Biochemist: The target is a SnoaL-like domain-containing protein from Actinomycetes: MPRTVSEVAEIVANALSAIDAAALADVLAEDAVYEIPFTGHRSAGRDAVVATLGAGSAVAARIGLEKVEVTTTETADGFAVELVAEGRNPHTGRRYRLPSSAGLLTVRDGEVTRYRDYPNHGAATTLYGTKEVFQRFLDAAVDNRWDDLADLYSDDVVIEIPFAPAGVPRVTRDREELRKRFHQAGERRRITKADRVVVHETGDPEVLVAEYDLHGEYEGKPYVSTYAMVLTVRDGRIVHSRDYSGAPRFEE

The starting minibinder is: MTDEEFEELKEEIKKELRKFLKSEGINENVIDMISEELNFLLDGAKSSRIRMQYFYSLIIFFGIFDSPKLVELLKEFLREMEKRK

Predicted complex (target, then binder):
Amino acid sequence: MPRTVSEVAEIVANALSAIDAAALADVLAEDAVYEIPFTGHRSAGRDAVVATLGAGSAVAARIGLEKVEVTTTETADGFAVELVAEGRNPHTGRRYRLPSSAGLLTVRDGEVTRYRDYPNHGAATTLYGTKEVFQRFLDAAVDNRWDDLADLYSDDVVIEIPFAPAGVPRVTRDREELRKRFHQAGERRRITKADRVVVHETGDPEVLVAEYDLHGEYEGKPYVSTYAMVLTVRDGRIVHSRDYSGAPRFEE
Amino acid sequence: MTDEEFEELKEEIKKELRKFLKSEGINENVIDMISEELNFLLDGAKSSRIRMQYFYSLIIFFGIFDSPKLVELLKEFLREMEKRK
């Protein structure tokens, strides 16, 4: 007798939670199709589906994955799965728990014929540590990508500029005000490179201290500004920074 | 850059990605799937900054930042996308 939907769902849930795509072969129809509707990707055939889902073991190692919790919900012609990933972030050592995907599976005659997967493509950025975020900060600044730069900050960030000159707030608590300030500064100034970058790890995996120079042009005049920065990163975004700089040095 | 140069950059990213994934021992069918997903993201990225963040996250999951050449190409792509806003 063919497996019931409930029996198929249990086998799928066990395979997904064990990160064992090969275990799915027994319940996949020969002509099973795996799809990612967000992107339009499609894998057709049992062997292709197993190979595609097997890529998950490489991801698991890179994100320190320890456990996948699977919740199943029966539907009229199959079931849904909802996956939550748990592990220890290899970059920070902190434990994490985050939603990783949802899926809709169709069952016919005791076999899965379709698996529509909705992965959380943004999940990896929540696992960034201080070094990864700081590198993105420098890259965005040097490229003058002001929206990408602002998006590295949490919406409730606290930014301190203790040596701020007149007209620049010493404390900002609003990422959207920071975004506006980046764009306004960019109207007259273009950053061209960063160098003399020194990263100092601290005893707190969420805190990094950095020194760096930013080179640029202000209304056509080349300059260099030197910075020290104390950066706090949580869930892949800057939640607090203290930025120390002196006056720009213009070349003669 | 010209539109033609930009399409060449996208093709170079795809080529280098396949080369990297092969060197990591990834199954050819999986490489094809990832490459198809990359094609979709590269073509869609010019209209959405959010798609670029998700593209970048996907590449980290497969360890592409262990390839200095891919990192350089992706930075060039991001610079060009900014110019084309």
């Amino acid at each position: 007798m063919p497996r019931t939907v409930s029996e198929v769902a249990e086998i799928v849930a066990n395979a997904l939670s064990a990160i064992d795509a090969a275990a799915l072969a027994d319940v996949l129809a020969e002509d099973a199709v795996y799809e990612i509707p967000f992107t339009g990707h499609r894998s057709a055939g049992r062997d292709a589906v197993v190979a595609t889902l097997g890529a998950g073991s490489a991801v698991a190692a890179r994100i320190g994955l320890e456990k996948v919790e699977v919740t199943t919900t029966e539907t009229a012609d199959g079931f849904a799965v909802e996956l939550v990933a748990e592990g220890r972030n290899p970059h920070t050592g902190r434990r994490y728990r985050l939603p990783s995907s949802a899926g809709l599976l169709t069952v016919r005659d005791g076999e899965v014929t379709r698996y529509r997967d909705y992965p959380n493509h943004g999940a990896a950025t929540t696992l960034y540590g201080t070094k990864e975020v700081f590198q993105r900060f420098l890259d965005a600044a040097v490229d003058n990508r002001w929206d990408d730069l602002a998006d590295l900050y949490s919406d409730d960030v606290v930014i301190e500029i203790p040596f701020a000159p007149a007209g620049v707030p010493r404390v900002t608590r609003d990422r959207e005000e920071l975004r506006k300030r980046f764009h306004q500064a960019g109207e007259r100034r273009r950053i061209t490179k960063a160098d003399r970058v020194v990263v100092h790890e601290t005893g707190d995996p969420e805190v990094l201290v950095a020194e760096y120079d930013l080179h640029g042009e202000y209304e056509g005049k080349p300059y260099v500004s030197t910075y020290a920065m104390v950066l706090t990163v949580r869930d892949g975004r800057i939640v607090h920074s203290r930025d120390y700089s002196g006056a720009p040095r213009f070349e003669e | 850059m010209t539109d033609e140069e930009f399409e060449e950059l996208k093709e170079e990213i795809k080529k280098e990605l396949r080369k990297f994934l092969k060197s990591e021992g990834i199954n050819e069918n999986v490489i094809d799937m990832i490459s198809e997903e990359l094609n979709f993201l590269l073509d869609g990225a010019k209209s959405s900054r959010i798609r670029m963040q998700y593209f970048y996250s996907l590449i980290i999951f497969f360890g592409i930042f262990d390839s200095p050449k891919l990192v350089e190409l992706l930075k060039e792509f991001l610079r060009e996308m900014e110019k084309r806003k």

All structures and binding changes here are computational predictions, not laboratory measurements. How does the first candidate, binder phenylalanine 62 to glycine, fare?

Structural biologist: Predicted affinity is lower. Phe62, in the binder's third helix, rests against target Val59, and with glycine the binder has no reliable placement. Losing that hydrophobic contact probably matters, and glycine may also loosen the helix. The starting design remains the incumbent.

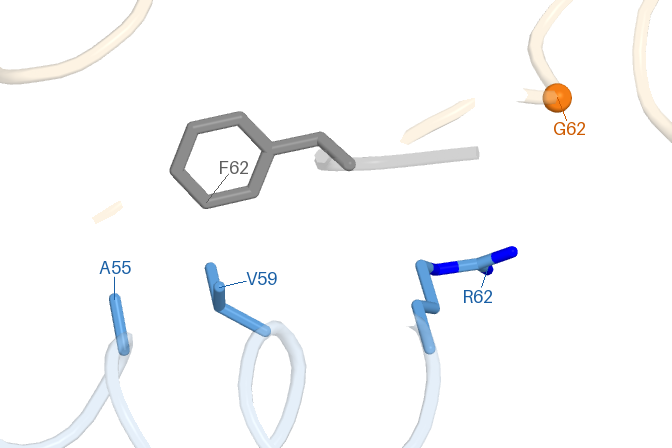
Binder phenylalanine 62 (gray) to glycine (orange), overlaid on the earlier pose, with target Ala55, Val59 and Arg62 in blue. Only one of the repeated predictions is pictured each time, with dashes for its possible hydrogen bonds; the text counts only contacts that most of the models share.

Biochemist: What about glutamate 82 to proline, in the binder's fourth helix?

Structural biologist: It is predicted to weaken binding. Glu82 lies against target Arg145, though close to the like charge of Asp148. The variant's contacts are uncertain, but proline lacks a backbone amide hydrogen and could distort the helix. Glutamate stays.

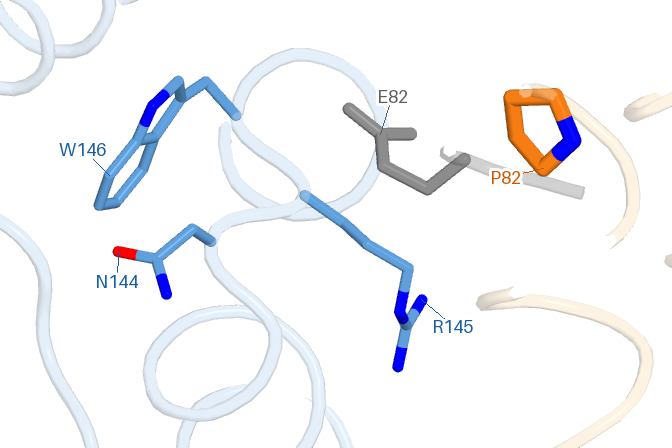
Glutamate 82 to proline, overlaid on the earlier pose, with target Asn144, Arg145 and Trp146.

Biochemist: And serine 57 to methionine, in the third helix?

Structural biologist: The predicted effect is negative, so the incumbent stands. Ser57 only grazes target His121, Gly122, Ala124 and Thr125. No dependable arrangement emerges with methionine, which may be too large for that space.

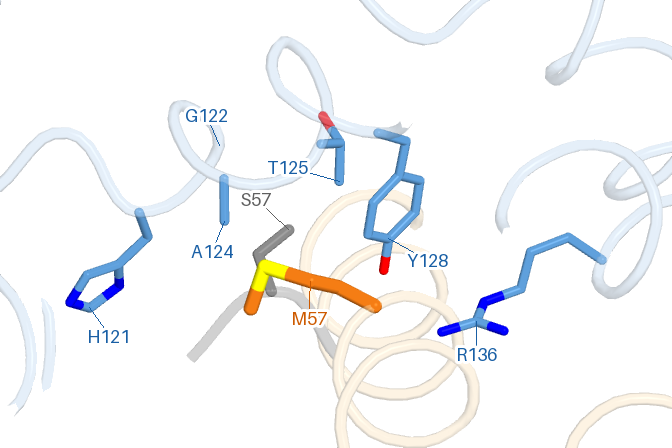
Serine 57 to methionine, overlaid on the earlier pose, with target His121, Gly122, Ala124 and Thr125.

Biochemist: Next door, what does tyrosine 56 to aspartate do?

Structural biologist: It is predicted to strengthen binding greatly. Tyr56 simply leans on target Arg136. Aspartate forms a salt bridge with that arginine, and both touches and hydrogen-bonds to target Thr125 and Tyr128. A short carboxylate seems well matched to a positive charge with two hydroxyl-bearing neighbours.

Elsewhere, binder Asn29 now meets target Ala48, binder Ser48 hydrogen-bonds to target Asp148, and binder Glu82 reaches target Asn144. This candidate becomes the incumbent.

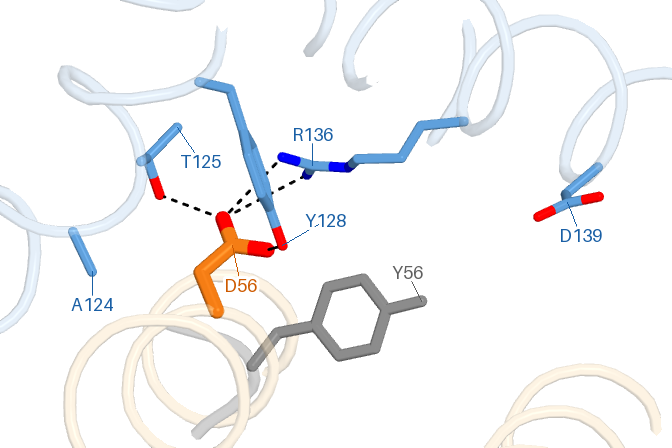
Tyrosine 56 to aspartate, with target Thr125, Tyr128 and Arg136.

Biochemist: With Asp56 carried forward, how does glutamate 82 to lysine compare?

Structural biologist: Predicted affinity is far lower. The incumbent's Glu82 sits against target Asn144 and Arg145, whereas the lysine variant cannot be placed with confidence. Reversing the charge beside an arginine plausibly introduces repulsion.

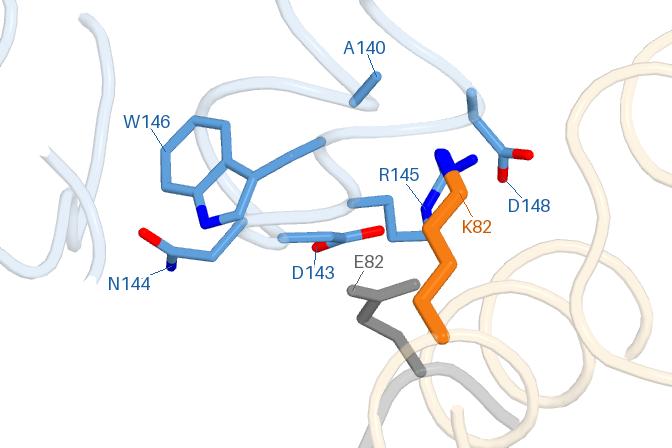
Glutamate 82 to lysine, overlaid on the earlier pose, with target Asn144 and Arg145.

Biochemist: What happens with aspartate 56 to leucine?

Structural biologist: That mutation is predicted to diminish binding sharply, and the pose becomes uncertain. Leucine branches much as aspartate does, but its side chain cannot supply the hydrogen bonds to target Thr125 and Tyr128 or the salt bridge to Arg136. Shape alone appears insufficient.

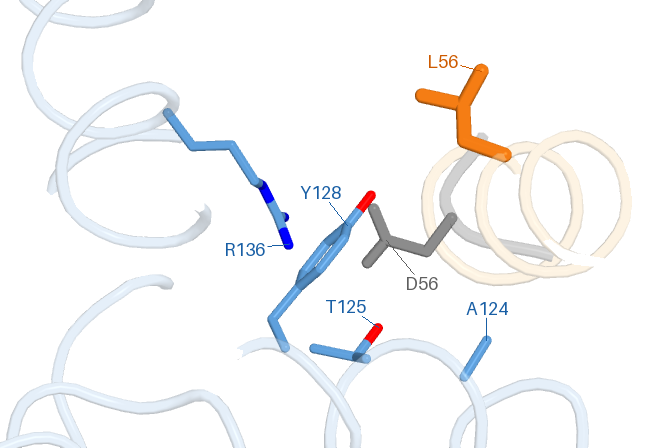
Aspartate 56 to leucine, overlaid on the earlier pose, with target Thr125, Tyr128 and Arg136.

Biochemist: And methionine 33 to threonine, in the binder's second helix?

Structural biologist: The predicted effect is strongly negative. Met33 nestles against target Ile36, His41 and Thr52. Threonine yields no trustworthy complex; being short and branched, it probably cannot span those residues as flexible methionine does. Met33 is kept.

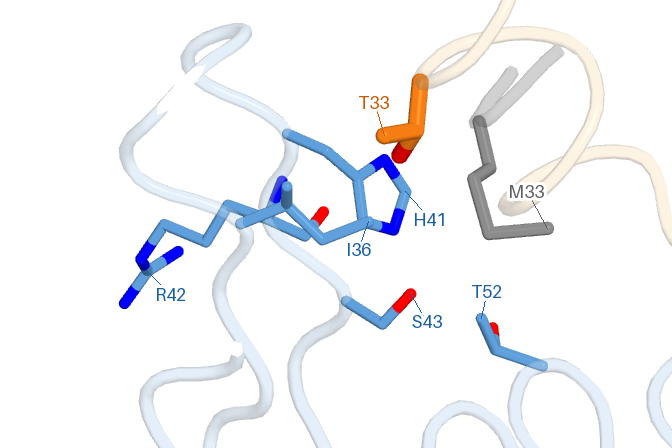
Methionine 33 to threonine, overlaid on the earlier pose, with target Ile36, His41 and Thr52.

Biochemist: How about glutamate 82 to glutamine?

Structural biologist: It is predicted to weaken binding substantially. Glutamine is about the right size to preserve the contacts with target Asn144 and Arg145, yet the binder's position is left unresolved. That suggests the negative charge matters near Arg145, even though no salt bridge is modelled there.

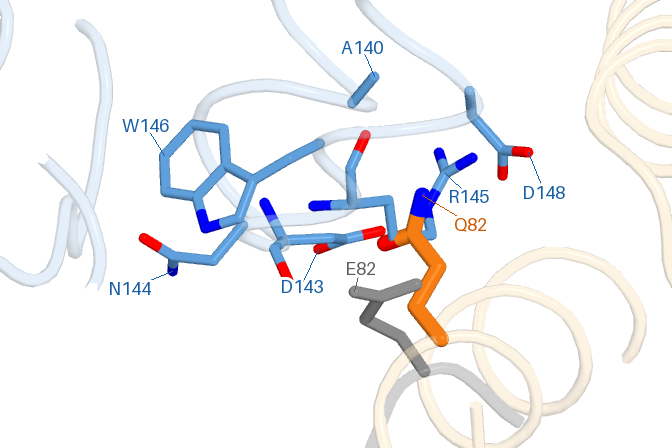
Glutamate 82 to glutamine, overlaid on the earlier pose, with target Asn144 and Arg145.

Biochemist: What does phenylalanine 61 to histidine do in the third helix?

Structural biologist: Predicted affinity is much lower than the incumbent's. Phe61 covers target Val59, Ile63, Ala123 and Ala124, and its backbone hydrogen-bonds to target Arg62. Histidine's contacts cannot be assigned reliably, but its smaller, more polar ring likely suits this hydrophobic patch poorly.

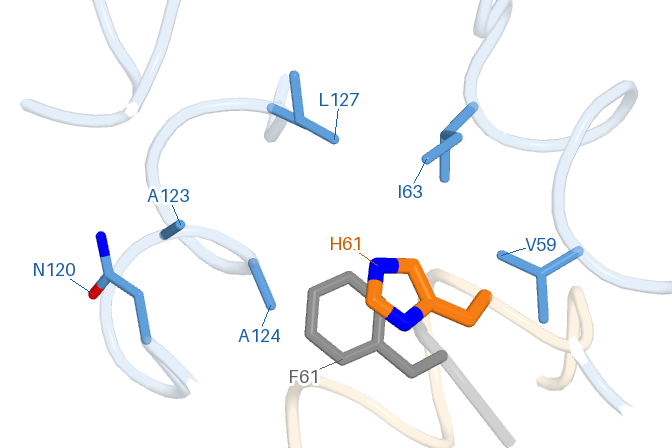
Phenylalanine 61 to histidine, with target Val59, Ile63, Ala123 and Ala124.

Biochemist: And aspartate 56 to arginine?

Structural biologist: Here the predicted effect is large and negative, with no dependable pose. The mutation removes the carboxylate that engages target Thr125, Tyr128 and Arg136, and would presumably put a long, positive side chain beside that arginine.

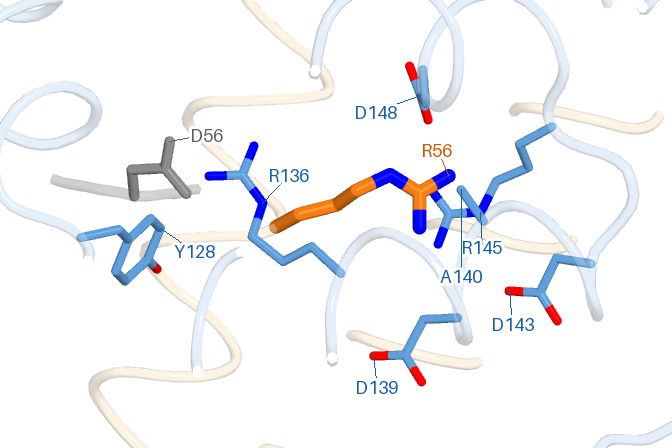
Aspartate 56 to arginine, overlaid on the earlier pose, with target Tyr128, Arg136 and Asp139.

Biochemist: How does glutamate 82 to leucine fare?

Structural biologist: It is predicted to diminish binding greatly. Whether leucine keeps glutamate's contacts with target Asn144 and Arg145 is unclear, as the complex is poorly defined. Proline, lysine, glutamine and leucine all remove the negative charge, which is the simplest inference covering their results.

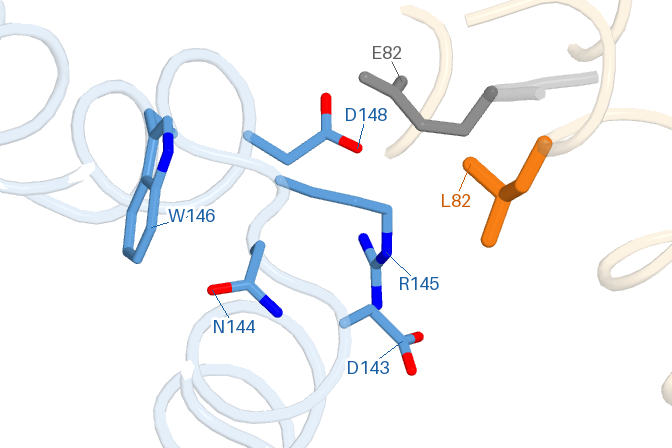
Glutamate 82 to leucine, with target Asn144, Arg145 and Asp148.

Biochemist: What about aspartate 56 to phenylalanine?

Structural biologist: Predicted affinity is far lower, and the binder finds no convincing placement. The ring cannot reproduce aspartate's polar bonds to target Thr125, Tyr128 and Arg136. Taken with tyrosine, leucine and arginine, this points to a preference for a compact acid, and Asp56 stays.

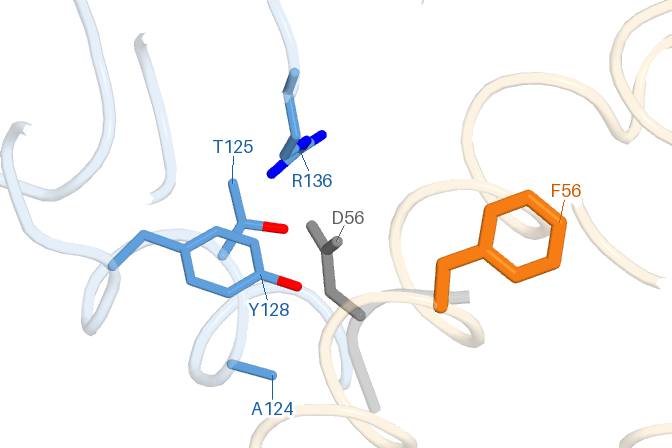
Aspartate 56 to phenylalanine, overlaid on the earlier pose, with target Thr125, Tyr128 and Arg136.

Biochemist: In the binder's second helix, what follows from glutamate 36 to lysine?

Structural biologist: The mutation is predicted to weaken binding severely, so the incumbent holds. Glu36 lies against target His41 and hydrogen-bonds to it. Lysine leaves the pose in doubt; its long, positive side chain cannot accept a hydrogen bond and may be a poor partner here.

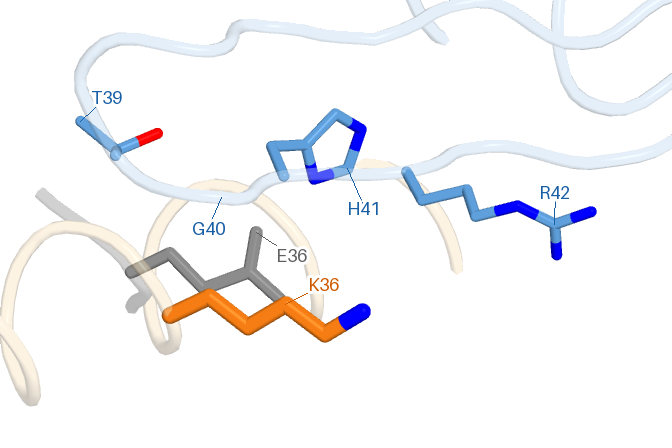
Glutamate 36 to lysine, overlaid on the earlier pose, with target Thr39, His41 and Arg42.

Biochemist: And lysine 85 to glutamate, at the binder's C-terminus?

Structural biologist: This is predicted to boost binding, and the candidate becomes the incumbent. Lys85, in the terminal loop, forms a salt bridge with target Asp147, while glutamate makes no lasting target contact. That local loss does not explain the result. New contacts elsewhere may contribute: binder Asn29 with target Ala51, binder Val30 with target Thr52, and binder Ile60 with target Leu127.

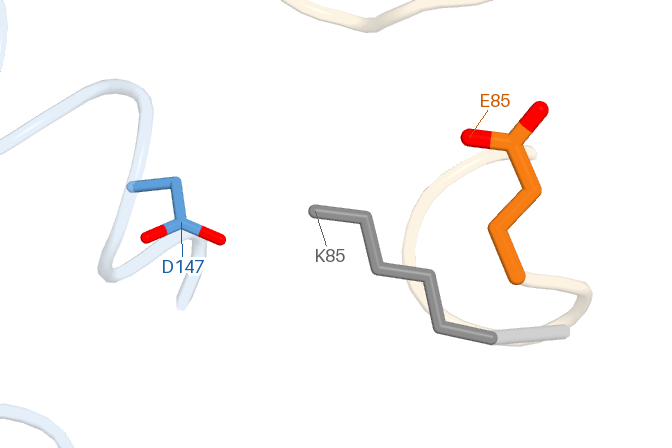
Lysine 85 to glutamate, with target Asp147.

Biochemist: With Asp56 and Glu85 in place, what does glutamate 36 to serine do?

Structural biologist: Predicted affinity is higher, and serine is carried forward. In this incumbent, Glu36 touches target His41 without the earlier hydrogen bond. Serine keeps that contact and adds a hydrogen bond to target Thr39. Alongside the lysine result, this suggests that the position needs no negative charge and suits a small polar group.

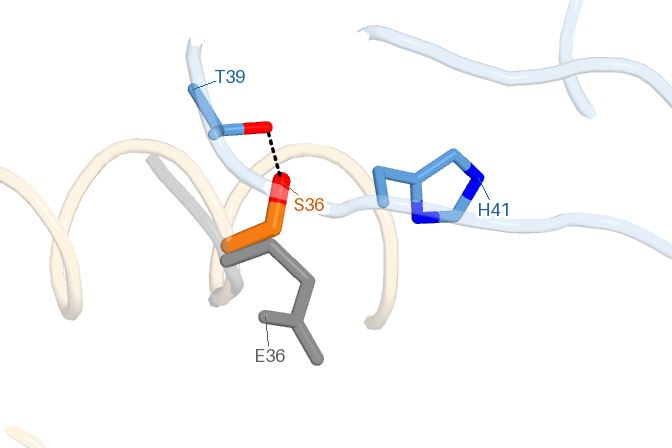
Glutamate 36 to serine, with target Thr39 and His41.

Biochemist: Which candidate ranks best overall?

Structural biologist: The one combining tyrosine 56 to aspartate, lysine 85 to glutamate and glutamate 36 to serine. Its predicted affinity is far higher than the starting design's, and its interface is modelled with confidence. Its sequence is: MTDEEFEELKEEIKKELRKFLKSEGINENVIDMISSELNFLLDGAKSSRIRMQYFDSLIIFFGIFDSPKLVELLKEFLREMEKRE

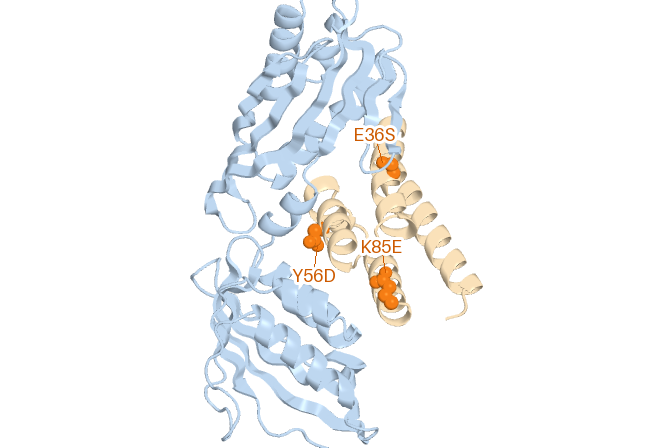
The whole complex, with the target pale blue, the binder pale orange, and binder Ser36, Asp56 and Glu85 as orange spheres.

Biochemist: So what does this target want from a binder?

Structural biologist: The predictions favor aspartate at binder position 56, facing target Thr125, Tyr128 and Arg136, and glutamate at 82, beside target Arg145. They also favor sizeable hydrophobic side chains: Phe61 and Phe62 on the patch around target Val59, and Met33 against target Ile36, His41 and Thr52. Small polar serine suits binder positions 36 and 57, and glutamate is preferred to lysine at 85, for unclear reasons. Binder Arg49, Lys75 and Arg79 form modelled salt bridges with target Asp151, Asp139 and Asp143 respectively, though no candidate tests them.

The predictions argue against hydrophobic or positive residues at 56, losing the acid at 82, lysine at 36, extra bulk at 57, and smaller or more polar replacements at 33, 61 and 62.